Scientist: Our target is YunG, a protein from Bradyrhizobium. Its site for our antibody Fv is a patch of loops and neighbouring helices.

Target sequence: MSFDPDDVHRALCRAWSLATASQWTASNPAAGQCNVTSLLIHELFGGELLKTPLPAGEHFYNRIGGKRYDFTASQFDAPIDYLDLPASRADAERGATRDELAELRAAFGKRSSRSEG

Starting design: VH: QVQLQQSGPRLVRPSQTLSLTCAISGDSVTAKRTLWSWIRQSPSRGLEWLGRTLYNSQWLNDYAVSVKSRITVNPDTSRNQFTLQLNSVTPEDTALYYCARAVNTPTEPTGDAFDYWGQGTLVTVSS VL: QSALTQPASVSGSPGQSITISCTGTSSDVRLMKLLNWYQQHPDKAPKVLLYEVSKRASGVSSRFSGSKSGNTASLTISGLQAEDQADYHCSSLNSDNLTVFGGGTKLTVL

A model of the two together, with the target as the first chain:
């Protein structure tokens, strides 16, 4: 699958669920999804993991081809301050279970194979 | 105060398309974290959720499996409304149709419960 | 085929407490986390009472309370009053994470 940010975002919105983060709701599907999402995007498309501190804890996202992508930005009521700090897989994995990531990987794979058509 | 005003025909013939409109005042169809849904009610099936639209940088639509092949929910940002289109209706589609809002924000925490409903439109499908 | 099962009817006398159950048929109990309760009087749209099992919507009396155990949620109405006579609906998610409603419960106040 080639990296098309709009297609990736649409597939993620369909793949997120209570199984990928306990904060999920249908009106805010990106809630709690930043760790599993940044890890999956890094796994599939490479690039860099990034983070920024927020009052509720660290927020994770990606840099791909030199551009920042925060696919879970819709969970926030207002724009956040992106410090673009380097993050490791271990950083992001502290807020994600292996089951949550595996569920997202499977659900995204199903949605993204349909988006090729 | 949020109000949902429904309009549309009350009688539709079998095999035709049922179309209903829900006009929104006091809120925007593009409001963040807000689901705009169609729900119907009949004595035999009770309340039945049909589908919804959500604006999240893109329009995201979800539909109940029972109607997925026949339903479309369309937002209209210029008129601040959303519509139900249900194709190929049969008498089993006779019901009282509602539009409804669900929102879950820090200032309006409703857990995606439907907090505002339209007045209802009784649609009869009969030849 | 409702994913949520409610009793068809319940009755009680003024001043009593009554409980209405809503049981999911899915093995995934996480779906009950987002369970909501609605009250519907004749010829009116439903009105949300509780959301996320036990949280009261704005303006709802503390006589209405909710709980869950496993795959069953309960709405309890204490100090039953004549105006509580209505239909009560639960809703939550199905296994595809889409909204479903229970069959509804008619409460009669005797």
């Amino acid at each position: 699958m080639s990296f098309d940010p709009d297609d990736v975002h649409r597939a993620l919105c369909r793949a997120w669920s209570l199984a990928t983060a306990s904060q999920w709701t249908a009106s805010n599907p990106a809630a709690g999804q930043c760790n599993v999402t940044s890890l999956l995007i890094h796994e599939l498309f490479g690039g860099e993991l990034l983070k920024t501190p927020l009052p509720a804890g660290e927020h994770f996202y990606n840099r791909i081809g030199g551009k920042r992508y925060d696919f879970t930005a819709s969970q926030f009521d207002a724009p956040i301050d992106y410090l673009d700090l380097p993050a490791s897989r271990a950083d992001a994995e502290r807020g994600a279970t292996r089951d949550e990531l595996a569920e997202l990987r499977a659900a995204f794979g199903k949605r993204s194979s349909r988006s090729e058509g | 105060q949020v109000q949902l005003q429904q309009s549309g025909p009350r009688l539709v013939r079998p095999s035709q398309t049922l179309s209903l409109t829900c006009a929104i005042s006091g809120d925007s169809v593009t409001a963040k974290r807000t689901l705009w849904s169609w729900i119907r009610q009949s004595p035999s099936r009770g309340l039945e959720w049909l589908g919804r639209t959500l604006y999240n940088s893109q329009w995201l639509n979800d539909y109940a499996v029972s109607v997925k092949s026949r339903i479309t929910v369309n937002p209209d940002t210029s008129r601040n409304q959303f519509t139900l289109q249900l194709n190929s209706v049969t008498p089993e589609d006779t019901a009282l149709y509602y539009c409804a809002r669900a929102v879950n924000t820090p200032t309006e925490p409703t857990g995606d419960a439907f907090d505002y409903w339209g007045q209802g439109t009784l649609v009869t499908v009969s030849s | 085929q409702s994913a949520l099962t409610q009793p068809a009817s319940v009755s009680g006398s003024p001043g009593q407490s009554i409980t209405i159950s809503c049981t999911g048929t899915s093995s995934d109990v996480r779906l009950m986390k987002l369970l909501n309760w609605y009250q519907q009087h004749p010829d009116k749209a439903p009105k949300v009472l509780l959301y996320e099992v036990s949280k009261r919507a704005s303006g709802v009396s503390s006589r209405f309370s909710g709980s869950k155990s496993g795959n069953t949620a309960s709405l309890t109405i204490s100090g039953l009053q004549a105006e509580d006579q209505a239909d009560y609906h639960c809703s939550s998610l199905n296994s595809d994470n889409l909204t479903v409603f229970g069959g509804g419960t008619k409460l009669t106040v005797l």

How should I read the comparisons?

Colleague: All structures and outcomes here are computed rather than measured, so real binding may differ. Each design is compared with the baseline, the best one so far. Binder residues are marked VH or VL, and unmarked residues belong to the target. Numbering is sequential along each chain.

Scientist: VH Q58, in CDR-H2, hydrogen-bonds to target H9, R10 and the backbone of D6, and also rests against R10. Does predicted binding go down after VH Q58F?

Colleague: No, it is predicted to go up, and this design becomes the baseline. The phenylalanine gives up those hydrogen bonds and lies against H9, R10 and C13, while VH D112 loses its packing with S27. Covering this helical surface with a ring is probably worth more than polar bonds that must compete with water.

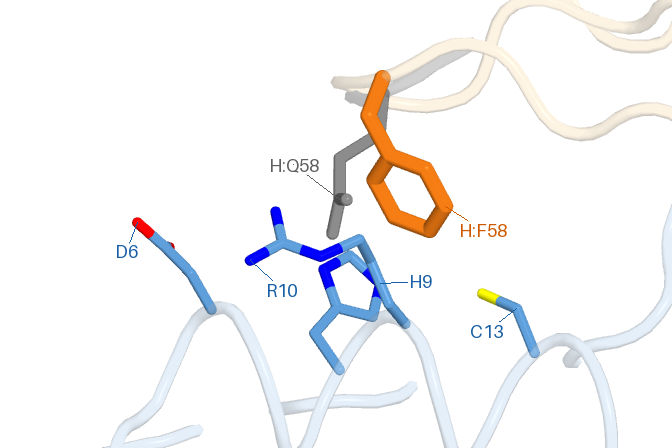
VH Q58F beside target D6, H9, R10 and C13, with the old side chain gray, the new one orange and target residues blue. Here and below, any dashes link polar atoms that lie close in one sampled model; the text counts only contacts that most of the models share.

Scientist: VH L35, in CDR-H1, sits against target A26 and S27. What is the net effect of VH L35Q?

Colleague: A net loss in predicted binding. Glutamine only grazes those residues, and nearby VH R33 rearranges its backbone hydrogen bonds. A polar amide seems a poor replacement for leucine against the small, nonpolar side chain of A26.

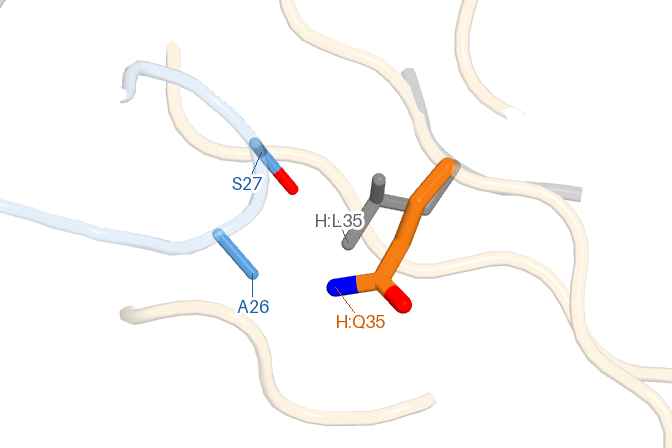
VH L35Q beside target A26 and S27.

Scientist: In the same loop, VH R33 forms a salt bridge with target D77, hydrogen-bonds to the Q75 backbone and touches S27 and N28. Is VH R33G a stronger binder than the baseline?

Colleague: No, it is predicted to be weaker. Glycine keeps just a faint contact with S27. VH N104 gains hydrogen bonds to T25 and S27, but these apparently cannot make up for the arginine's reach and charge pairing.

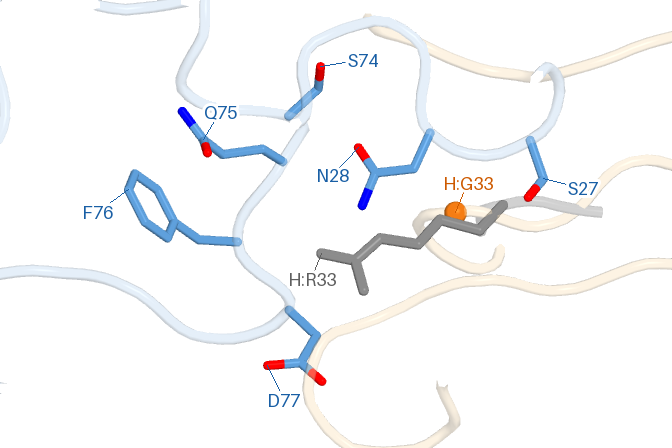
VH R33G with target S27, N28, Q75 and D77.

Scientist: Back at VH L35 and its contact with A26 and S27, would swapping the baseline for VH L35Y improve our hit?

Colleague: No, the prediction is a large setback. Tyrosine still meets both residues, and VH D112 regains packing with S27. However, VH R33 loses its bond to Q75, VH L54 leaves S27 and VL L93 leaves L18. The ring may fit only by disturbing the surrounding interface.

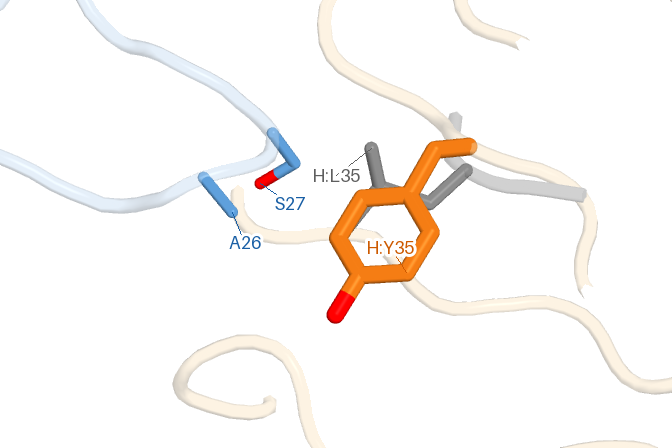
VH L35Y beside target A26 and S27.

Scientist: VH D112, in CDR-H3, hydrogen-bonds to the backbone of target A26 and S27 and to the S27 side chain. Does binding drop with VH D112W?

Colleague: Yes, predicted binding drops sharply. The antibody adopts a different pose, with the tryptophan against L83 and L85, outside the original site. A short carboxylate suits the loop's hydrogen-bond donors, and replacing it with a bulky ring likely removes an anchor.

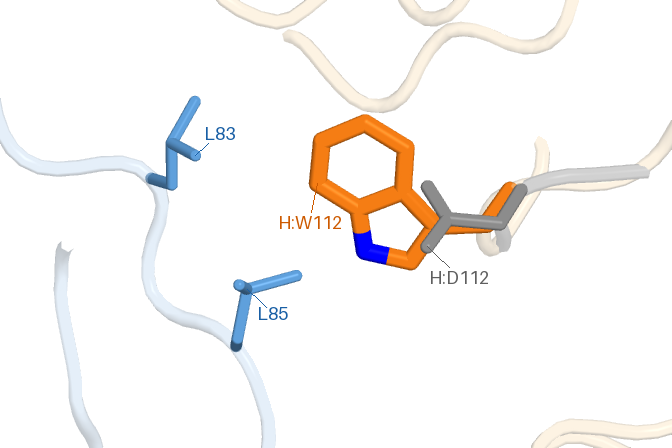
VH D112W near target L83 and L85, with the old binder laid onto the new pose.

Scientist: In CDR-L1, VL R30 touches target A19, and VL L34 touches T25. What is the net effect of VL R30D together with VL L34T?

Colleague: A large net loss in expected binding. Neither new residue keeps a lasting contact with the target, and VL L93 loses L18. Both side chains are shorter and may simply fail to reach, although one substitution also reverses a charge. This design cannot tell us which costs more.

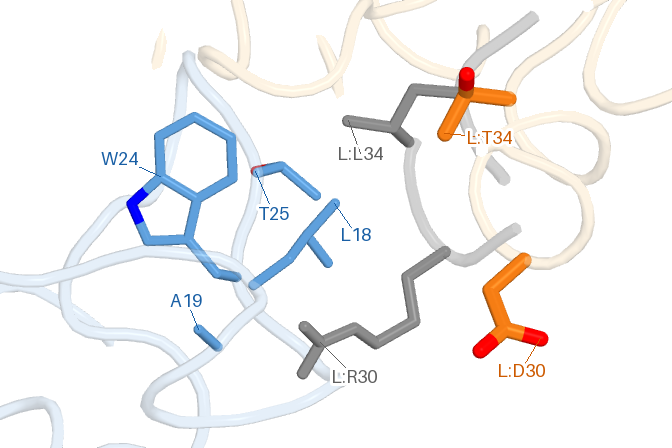
VL R30D and VL L34T with target L18, A19, W24 and T25.

Scientist: VL N97, in CDR-L3, lies against target W24. Does VL N97G give a stronger binder?

Colleague: No, a far weaker one in the prediction. Glycine only brushes W24 and A26. Elsewhere, VH L54 loses S27 and VL L93 loses L18, though VH R33 and VH D112 pick up contacts. Removing the side chain probably leaves W24 less covered and may also loosen the binder's loop.

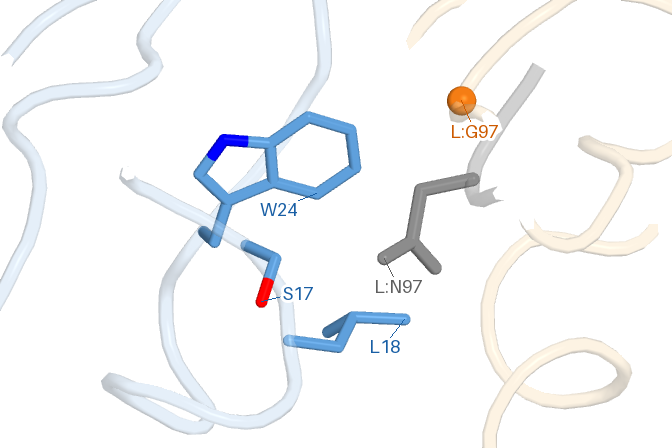
VL N97G with target S17, L18 and W24.

Scientist: Would we improve on the baseline with VL R30Y, replacing the arginine that rests on target A19?

Colleague: No, that is a major predicted setback. Tyrosine contacts L18 in place of A19, VL L34 shifts from T25 to L18, and VL L93 loses L18. The ring may draw CDR-L1 into a less favorable arrangement, so VL R30 stays.

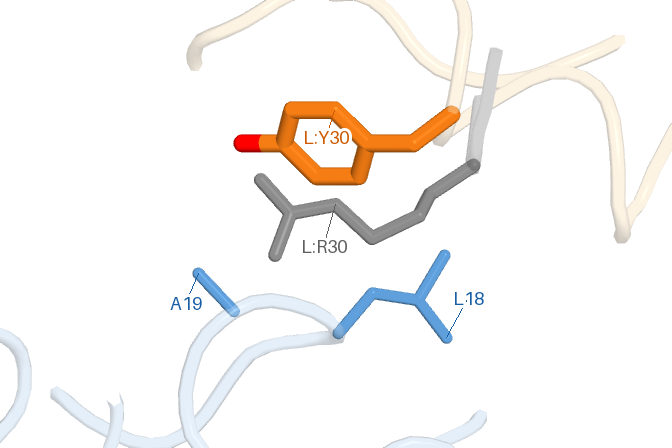
VL R30Y beside target L18 and A19.

Scientist: VH V29, in CDR-H1, has no consistent target contact, while VH N56, in CDR-H2, hydrogen-bonds to target S74. Does binding go down after VH V29I plus VH N56F?

Colleague: No, predicted binding stays about level, and neither substitution is carried forward. The isoleucine makes no regular contact either, while the phenylalanine settles against C13, P29 and S74. Its new packing may be offset by the cost of fitting a ring there, but the two substitutions could also mask each other.

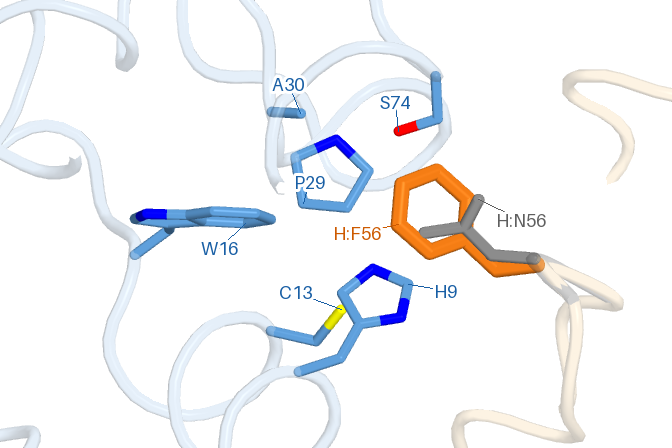
VH N56F among target residues including C13, P29 and S74.

Scientist: VL L31, in CDR-L1, makes no stable contact, and VL N97 touches target W24. What is the net effect of combining VL L31Y and VL N97K?

Colleague: A net gain in predicted binding, so both join VH Q58F in the baseline. Tyrosine nestles against L18 and W24. Lysine runs along S17 and W24 and hydrogen-bonds to the backbone of R14 and W16. VL R30 and VL K33 also gain contact with L18, while VL L93 loses it and VH R33 loses S27. Fuller coverage of this target loop plausibly outweighs those losses and the lysine's closeness to positively charged R111. Neither substitution can be credited alone.

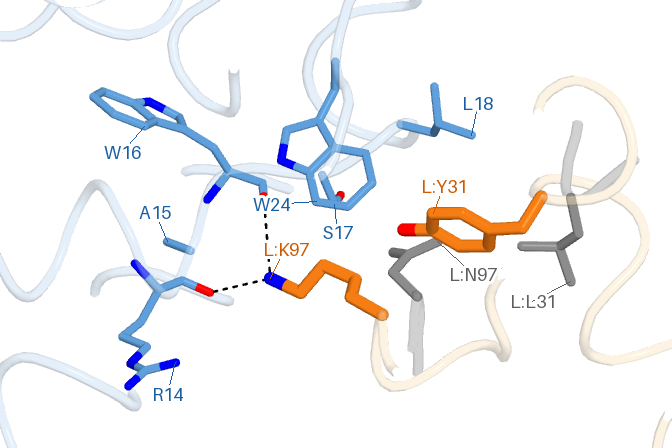
VL L31Y and VL N97K with target R14, W16, S17, L18 and W24.

Scientist: VH L35 still sits against target A26 and S27. Is VH L35W stronger than this baseline?

Colleague: No, its modelled binding is weaker. Tryptophan keeps both contacts and adds a hydrogen bond to the A26 backbone. VH R33 regains S27, while VH N56 loses its bond to S74. These contacts do not readily explain the loss, though the ring's bulk may strain the fit.

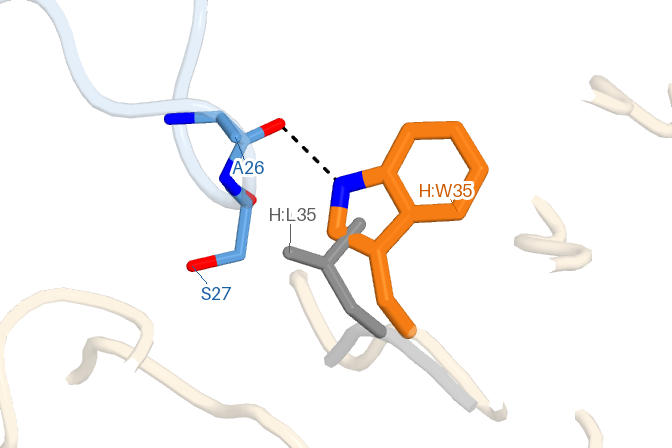
VH L35W beside target A26 and S27.

Scientist: VH T105, in CDR-H3, just skims target D77. Would switching to VH T105M improve our hit?

Colleague: No, it is predicted to be a lateral change, and the threonine stays. Methionine finds no lasting contact despite its length, which suggests that this position contributes little to the interface.

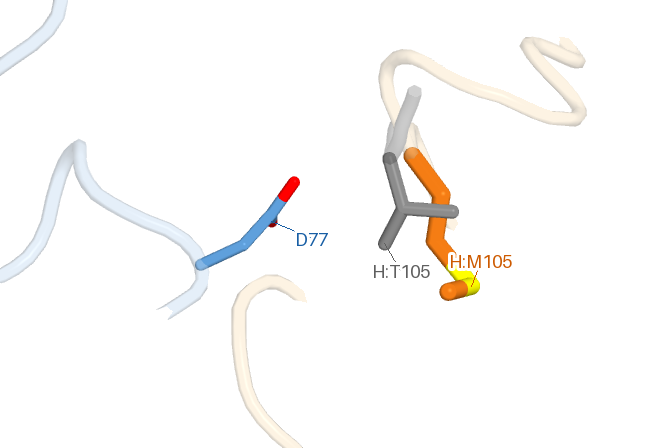
VH T105M near target D77.

Scientist: VH N56 has its hydrogen bond to target S74 in the baseline. After VH N56V, does binding fall?

Colleague: No, it is expected to rise, and the valine enters the baseline. It makes only slight contact with H9, C13 and S74, so the contacts offer no clear explanation. Perhaps a compact nonpolar residue avoids the cost of stripping water from an amide, without needing as much room as phenylalanine.

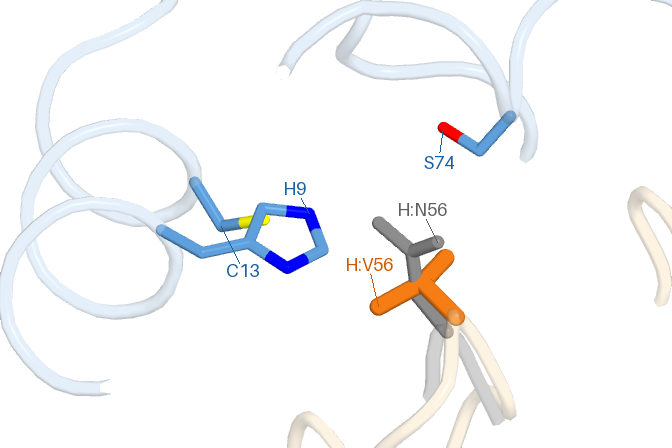
VH N56V with target H9, C13 and S74.

Scientist: VH D112 now rests against target S27 as well as hydrogen-bonding to A26 and S27. What is the net effect of VH D112Y?

Colleague: A large net loss in computed binding. Tyrosine touches A26 but makes none of those hydrogen bonds. VH P106 also loses D77, and VL L34 loses W24. As with tryptophan, an aromatic ring seems unable to replace the aspartate's close polar fit.

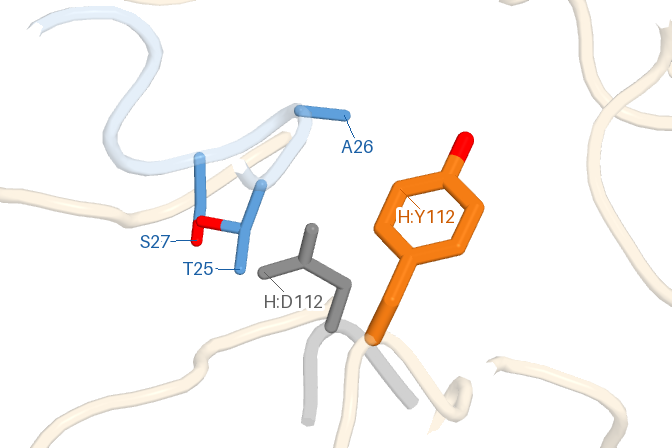
VH D112Y with target T25, A26 and S27.

Scientist: VH L54, in CDR-H2, lies against target S27 and P29, and VL L34 against W24. Is the design with VH L54N and VL L34I a stronger binder?

Colleague: No, it is predicted to be weaker. The asparagine hardly reaches A26, and the isoleucine has no dependable contact. VH L60 also loses R14, and VL Y31 loses a hydrogen bond to the L18 backbone. Added polarity at VH 54, altered branching at VL 34, or both could be responsible.

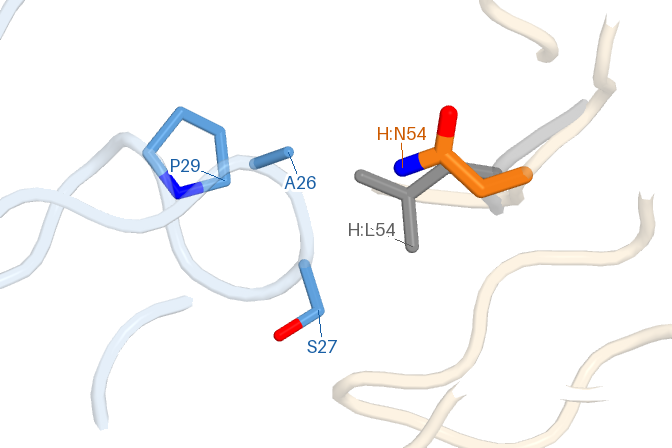
VH L54N with target A26, S27 and P29.

Scientist: Which design ranks highest overall?

Colleague: The one carrying VH N56V, VH Q58F, VL L31Y and VL N97K. It is predicted to bind far better than the start, and its interface is modelled with confidence.

Final design: VH: QVQLQQSGPRLVRPSQTLSLTCAISGDSVTAKRTLWSWIRQSPSRGLEWLGRTLYVSFWLNDYAVSVKSRITVNPDTSRNQFTLQLNSVTPEDTALYYCARAVNTPTEPTGDAFDYWGQGTLVTVSS VL: QSALTQPASVSGSPGQSITISCTGTSSDVRYMKLLNWYQQHPDKAPKVLLYEVSKRASGVSSRFSGSKSGNTASLTISGLQAEDQADYHCSSLNSDKLTVFGGGTKLTVL

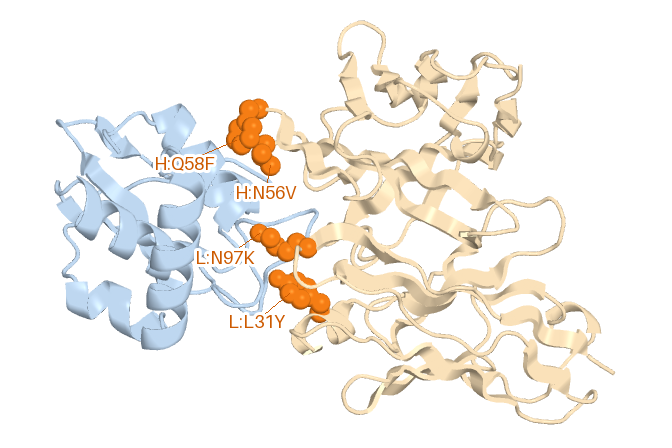
The whole final complex, with the target pale blue, the binder pale orange and side chains that differ from the start as orange spheres.

Scientist: So what does this target want from a binder?

Colleague: The predictions favor polar anchors surrounded by well-fitted packing. The anchors are a short acidic residue, VH D112, at target A26 and S27, and a long basic one, VH R33, at Q75 and D77. Beside them, leucine is preferred at VH 35. Near the helix bearing H9, R10 and C13, they favor an aromatic ring at VH 58 and a small nonpolar residue at VH 56.

Around target L18, A19 and W24, they favor keeping arginine at VL 30 and pairing tyrosine at VL 31 with a lysine at VL 97 that reaches the target backbone. The leucines at VH 54 and VL 34 also look worth keeping, though that evidence comes only from paired substitutions.

The predictions argue against large rings at VH 35, VH 112 and VL 30, glutamine at VH 35, and glycine at VH 33 or VL 97. They favor judging a side chain by its fit with the whole interface, because a new contact can come at the expense of those around it.